Mutating a nanobody against a DUF4242 domain protein

The target is the DUF4242 domain-containing protein from Arenimonas sp. SCN 70-307.

Target sequence: MPQYLIEREIPGAGSMSGEQLRDASRHSNDVLAQLGPEIQWVHSYVAGDKIYCVYNAPSEDLIRSHAEKSGFPANRITPVSAVINPATAK

Starting nanobody, numbered sequentially like the target: QVQLVESGGGLVQAGDSLRLSCAASGRTDSIYFMGWFRQAPGKERERVASIIITLDLTDYADSVKGRFTISRDNAKRTLYLQMNTLKPEDTAVYYCAAKGPRGLKYWGQGTQVTVSS

The two are predicted to dock like this:
Amino acid sequence: MPQYLIEREIPGAGSMSGEQLRDASRHSNDVLAQLGPEIQWVHSYVAGDKIYCVYNAPSEDLIRSHAEKSGFPANRITPVSAVINPATAK
Amino acid sequence: QVQLVESGGGLVQAGDSLRLSCAASGRTDSIYFMGWFRQAPGKERERVASIIITLDLTDYADSVKGRFTISRDNAKRTLYLQMNTLKPEDTAVYYCAAKGPRGLKYWGQGTQVTVSS
Repeated sequence: MPQYLIEREIPGAGSMSGEQLRDASRHSNDVLAQLGPEIQWVHSYVAGDKIYCVYNAPSEDLIRSHAEKSGFPANRITPVSAVINPATAK
Repeated sequence: QVQLVESGGGLVQAGDSLRLSCAASGRTDSIYFMGWFRQAPGKERERVASIIITLDLTDYADSVKGRFTISRDNAKRTLYLQMNTLKPEDTAVYYCAAKGPRGLKYWGQGTQVTVSS
């Protein structure tokens, strides 16, 4: 299944409280439940004025549908070519 | 199809306060971002304050922190900027802006704020 990196422009994202992050996550999960099992949220990085999300989905269209229903931006959606880590060197 | 209309600008003395309003109309149900931007003569437009509606998350430029407060009234679809302790450096045209999830941006026509020493 294809994987995508989504950049979301969220001024003040890096200053969000734990409660704000939990509420945002719960809201995202509610929308994902409405869209069905073909779109899967892997994790996100919240840093500076952006949230960087990693999703598995069959297409960008489903990622844009999640953004539209959740009210979160999807400013840039990029197919992930590879994921590397220290073990990739072996 | 979002219309934004600013009001509340004017000429004031340094140290005074002003409250700007931005009335939003049209198809506002998809808007995730609203904010105030300003542009002084000969300068680039800069973000002053913003709110992510879905998160109720506010953010401010360093130059206005502690002096300006952004807020909105969901029922009236109105964005406010309370500007306290105004300085001559705050003189600019202030614009209301909104963004939808697909990256569409909407701008108001602007309202002039002039702060004399």

All structures and binding effects described here are computed predictions, and none has been measured in a lab.

Round 1 tries Y32M in the nanobody's CDR1 and L57Y in CDR2, and the predicted effect is strongly negative. In the starting design, Y32 rests against target P73, while L57 lies on target G12 and M16. The variant has no reliable pose, so contacts cannot say which mutation is responsible. The starting sequence remains the working design.

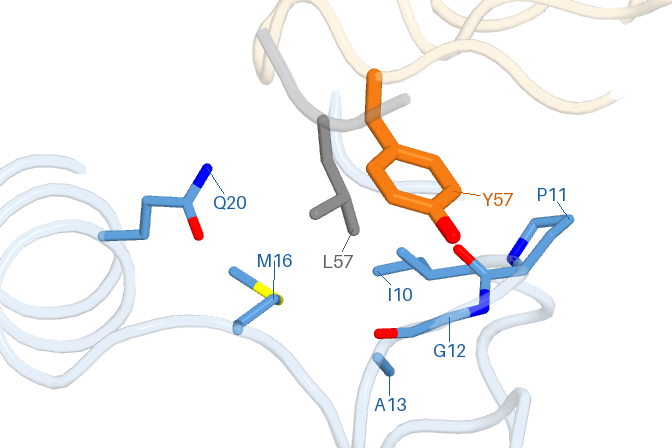
L57Y near target G12, M16 and Q20, with the old side chain gray, the new one orange and target residues blue. These views use one predicted model apiece and draw its polar contacts as dashes; the description keeps to bonds found in a majority of the models.

Round 2 combines T54V in CDR2 with K99R and P101S in CDR3, and predicted binding is much stronger. T54 hydrogen-bonded to the backbone of target G71 and touched F72. Valine gives up that bond and sits against target H27 and F72, ring faces that plausibly suit a nonpolar group. K99 only grazed target E9, whereas the longer arginine forms a salt bridge with it. S101 keeps little of the proline's contact with target E68. The credit cannot be divided, and all three mutations enter the working design.

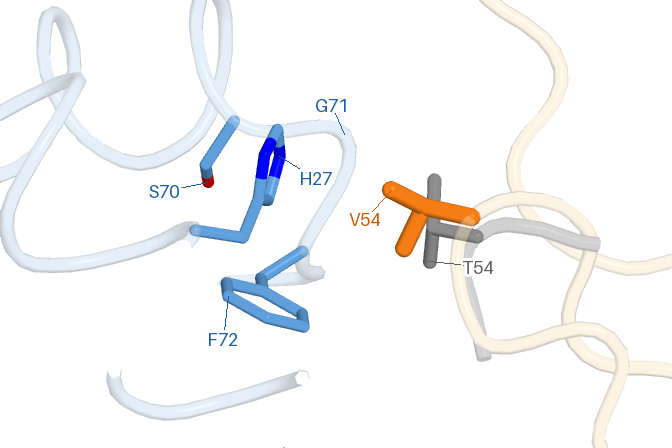
T54V beside target H27, G71 and F72.

Round 3, S50F with L57D, ranks far worse, and the model cannot place the variant with confidence. S50 in CDR2 only brushed target P11, but there may be no room for a ring there. Aspartate also puts a charge where leucine covered target G12 and the greasy M16. Neither mutation is kept.

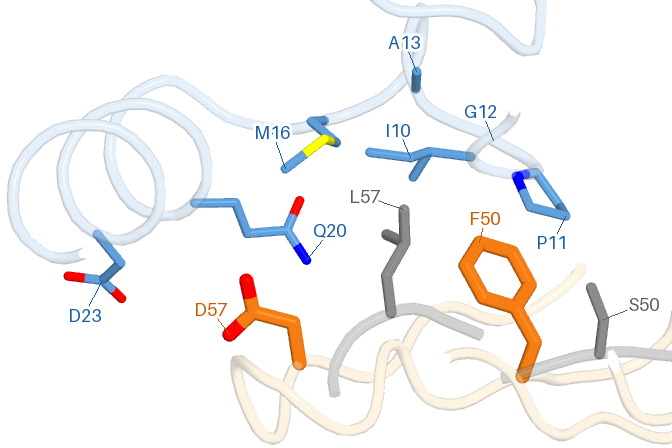
L57D and S50F near target P11, G12 and M16.

In round 4, I31V, Y32D and L55I are together predicted to be damaging. CDR1 position 31 has no consistent target contact either way, and D32 still touches target P73. In CDR2, I55 retains the leucine's contacts with target M16, A24 and F72 but loses I10, while the binder's V54 picks up target G71. The lost nonpolar contact or a charge against proline could explain the drop, and the set is discarded.

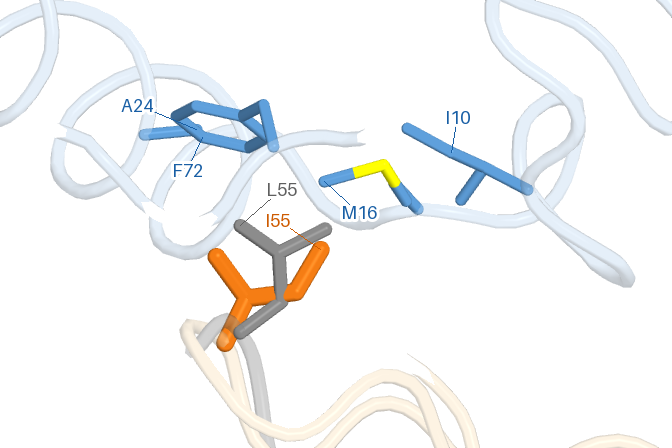
L55I among target I10, M16, A24 and F72.

Round 5 pairs Y32G with S50I, and predicted binding is much weaker, with no dependable pose. Glycine removes the side chain that met target P73 and may loosen CDR1, while isoleucine adds branched bulk near target P11. Either could be the cause, and both are dropped.

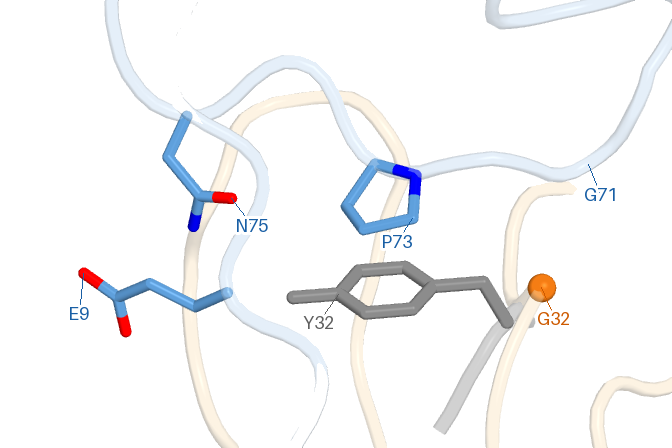
Y32G near target G71, P73 and N75.

Round 6 brings Y32S and L57Y, which are predicted to be tolerated, ranking about level with the working design. S32 still reaches target P73. Y57 keeps target G12 and M16, adds I10 and Q20, and hydrogen-bonds to the G12 backbone. Nearby, the binder's I52 trades target P11 for P73 and V54 gains G71, but L55 loses I10 and M16. Gains and losses may simply cancel, and the working design stays as it is.

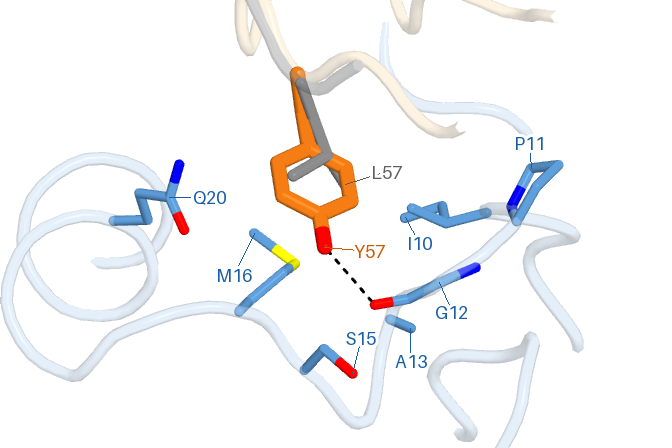
L57Y alongside target I10, G12, M16 and Q20.

For round 7, L57S and D59Y in CDR2, the predicted effect is strongly negative. S57 hydrogen-bonds to target Q20 but leaves G12 and M16. D59 lay against target P11 and G12, near the like-charged target D49; tyrosine removes that possible repulsion but makes no lasting contact. The pose shifts. Binder Y32 gains a bond to the target's E9 backbone and R99 reaches P11, but I52 loses P11 and L55 loses I10 and M16. The new polar bonds seem a poor exchange for that nonpolar cover, so the pair is rejected.

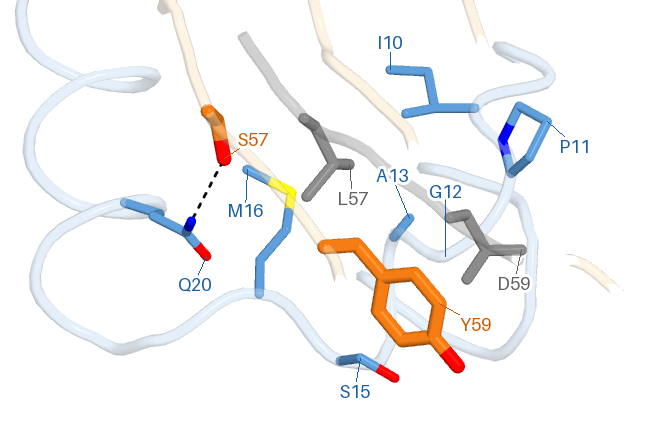
L57S and D59Y near target P11, G12, M16 and Q20.

Round 8 tests L57P with R102K in CDR3. It ranks far worse, yields no trustworthy pose and is set aside. Proline may distort the backbone that holds residue 57 over target G12 and M16. Lysine keeps the charge of R102, but may not reproduce its salt bridge with target E68.

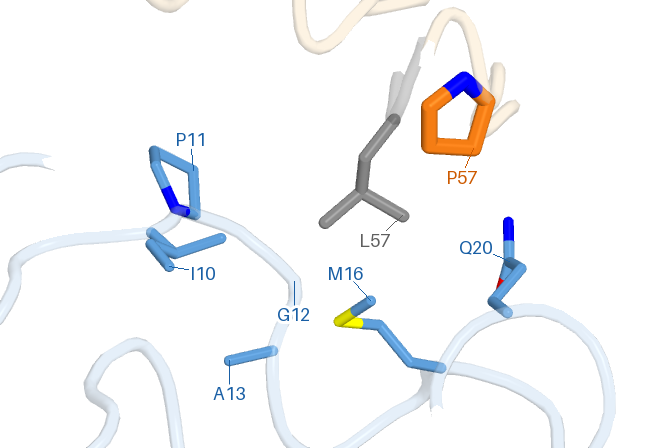
L57P near target G12, M16 and Q20.

Y32R, L57S and D59R make up round 9, and are predicted to be very damaging. Arginine at 59 might be expected to suit the nearby target D49, but the set also replaces the side chains touching target P73, P11, G12 and M16. With no convincing pose the cause stays open, and nothing carries forward.

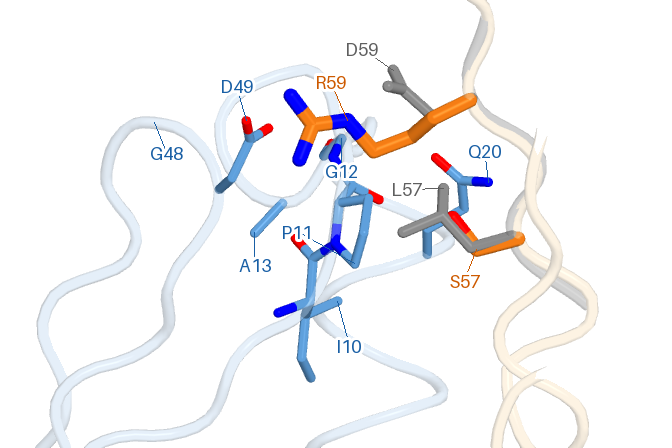
D59R and L57S, laid onto the earlier design's pose, near target P11, G12 and D49.

Round 10 uses Y32L with L57Y, and predicted binding is much weaker, with no settled pose. The variant differs from round 6 only in having leucine instead of serine at 32, so leucine appears to fit poorly by target P73, at least alongside Y57. The contacts do not explain why. The working design is unchanged.

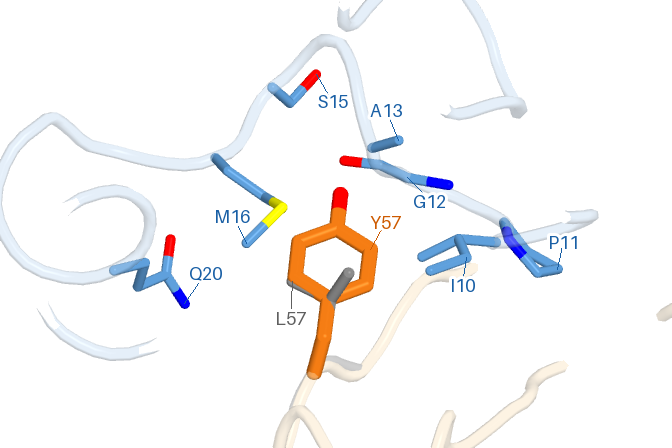
L57Y, laid onto the earlier design's pose, near target G12, M16 and Q20.

In round 11, S50R with L57Y ranks far worse and is not kept. Its placement is again uncertain. Since Y57 was accommodated in round 6, suspicion falls on the long arginine near target P11. Every larger residue tried at 50 has accompanied a large drop, which suggests limited space, though none was tested alone.

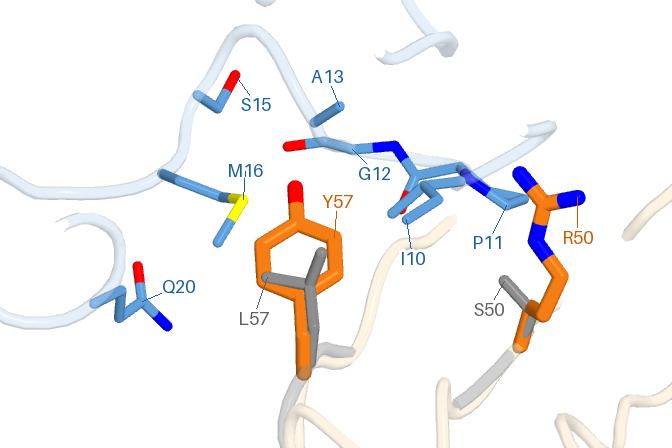
L57Y and S50R, laid onto the earlier design's pose, near target P11, G12 and M16.

Round 12 makes I52L and L55I in CDR2, and the predicted effect is positive. Residue 52 keeps target I10 and exchanges P11 for F72. Residue 55 keeps target A24 and F72, moving from I10 and M16 to D23. The binder's L57 loses target G12, but Y32 now touches G71 and hydrogen-bonds to the backbones of target A67 and E68. These swaps change branching rather than size, so better shape fit is the likely explanation. L55I was also in the weaker round 4 variant, so its partners seem to matter. Both mutations join the working design.

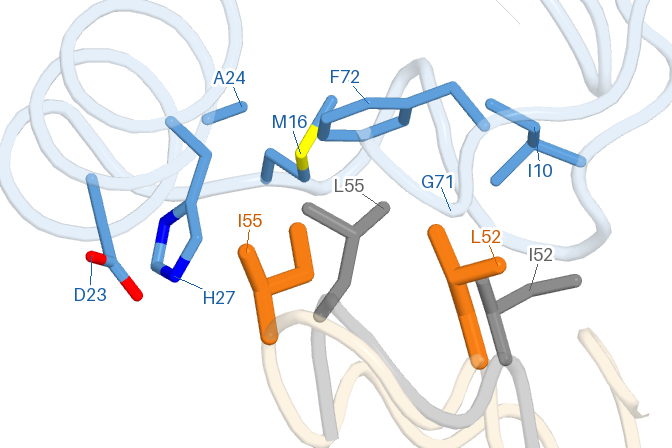
L55I and I52L among target I10, D23, A24 and F72.

Round 13 couples F33I in CDR1 with L57Y, a pair predicted to be advantageous. F33 touched target I10, P11 and P73, and the smaller isoleucine keeps only I10. L57 was down to target M16, whereas Y57 spans G12, M16 and Q20 and bonds to the G12 backbone. The binder's S50 and framework R47 now meet target P11, perhaps helped by the vacated space. Binder S101 gains a backbone-to-backbone hydrogen bond with target A74, while Y32 loses its bond to A67. Both mutations are kept, though L57Y's mixed history suggests its value depends on the surrounding residues.

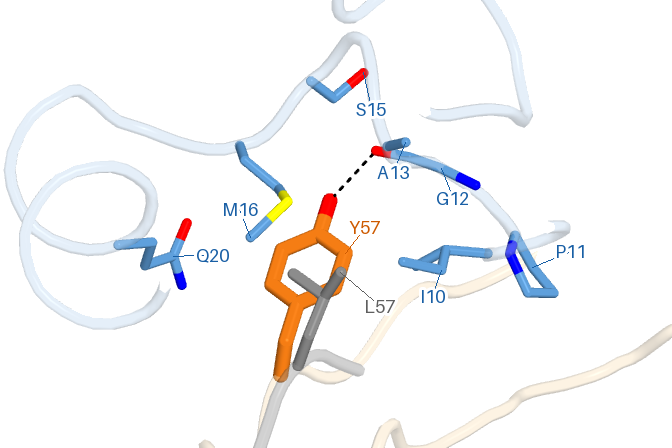
L57Y against target G12, M16 and Q20.

With V54D and S101G in round 14, predicted binding is much weaker and no clear pose emerges. Aspartate brings a charge to where valine nestled among target H27, G71 and F72, which is probably costly. Glycine could still make the backbone bond to target A74, but may leave CDR3 too flexible. Neither is adopted.

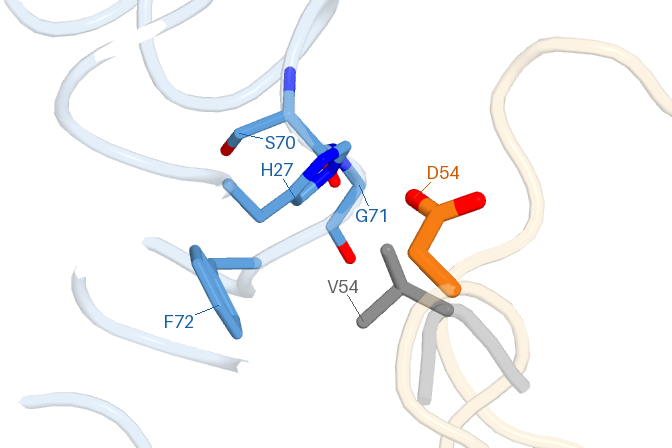
V54D near target H27, G71 and F72.

Round 15, Y32F plus R102K, ranks far worse despite looking conservative. Y32 bonded to the backbone of target E68 and lay along G71, F72 and P73. In the variant's different pose, F32 touches target H27 instead. R102 leaned on target R64 despite their like charges, and K102 has no stable contact. Losing the tyrosine hydroxyl may matter, but R102K also featured in round 8's drop. Both are discarded.

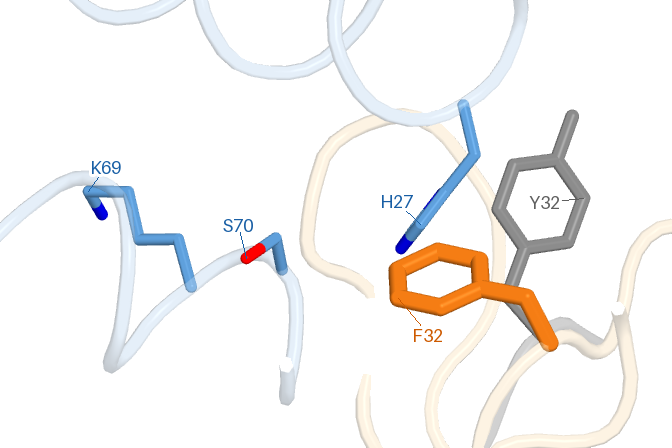
Y32F near target H27, K69 and S70, with the old binder laid onto the new pose.

Round 16 introduces I33K and V54K, and the predicted effect is strongly negative. The nanobody docks differently: residue 33 leaves target I10 and only skims E68 and G71, while residue 54 abandons target H27, G71 and F72 for D23. These largely nonpolar sites probably accommodate charge poorly, and the working design stands.

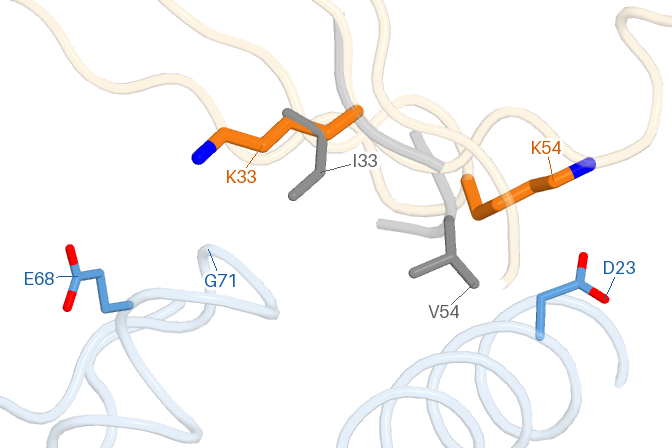
V54K and I33K near target D23, E68 and G71, with the old binder laid onto the new pose.

The best design overall comes from round 13 and carries F33I, I52L, T54V, L55I, L57Y, K99R and P101S. It ranks far better than the start, with a confidently predicted interface.

Final sequence: QVQLVESGGGLVQAGDSLRLSCAASGRTDSIYIMGWFRQAPGKERERVASILIVIDYTDYADSVKGRFTISRDNAKRTLYLQMNTLKPEDTAVYYCAARGSRGLKYWGQGTQVTVSS

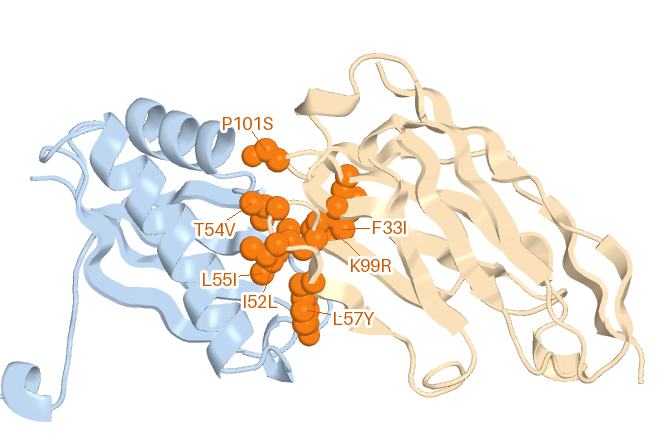
The final complex, with the target pale blue, the binder pale orange and side chains that differ from the start as orange spheres.

For this target, the predictions favor aliphatic side chains at binder positions 33, 52, 54 and 55, covering target I10, A24, H27 and F72. Tyrosines flank this core, combining ring contact with backbone hydrogen bonds: Y32 by target E68 and G71 to P73, and Y57 by G12, M16 and Q20. They also favor a small residue at 50 and the original aspartate at 59 beside target P11. In CDR3, they favor R99 paired with target E9, S101 against the A74 backbone, and arginine retained at 102.

The changes to avoid appear to be charge at 33, 54 or 57, bulk at 50, proline at 57 and most replacements of Y32. Because mutations always came in groups, these preferences are best supported in the combinations tried.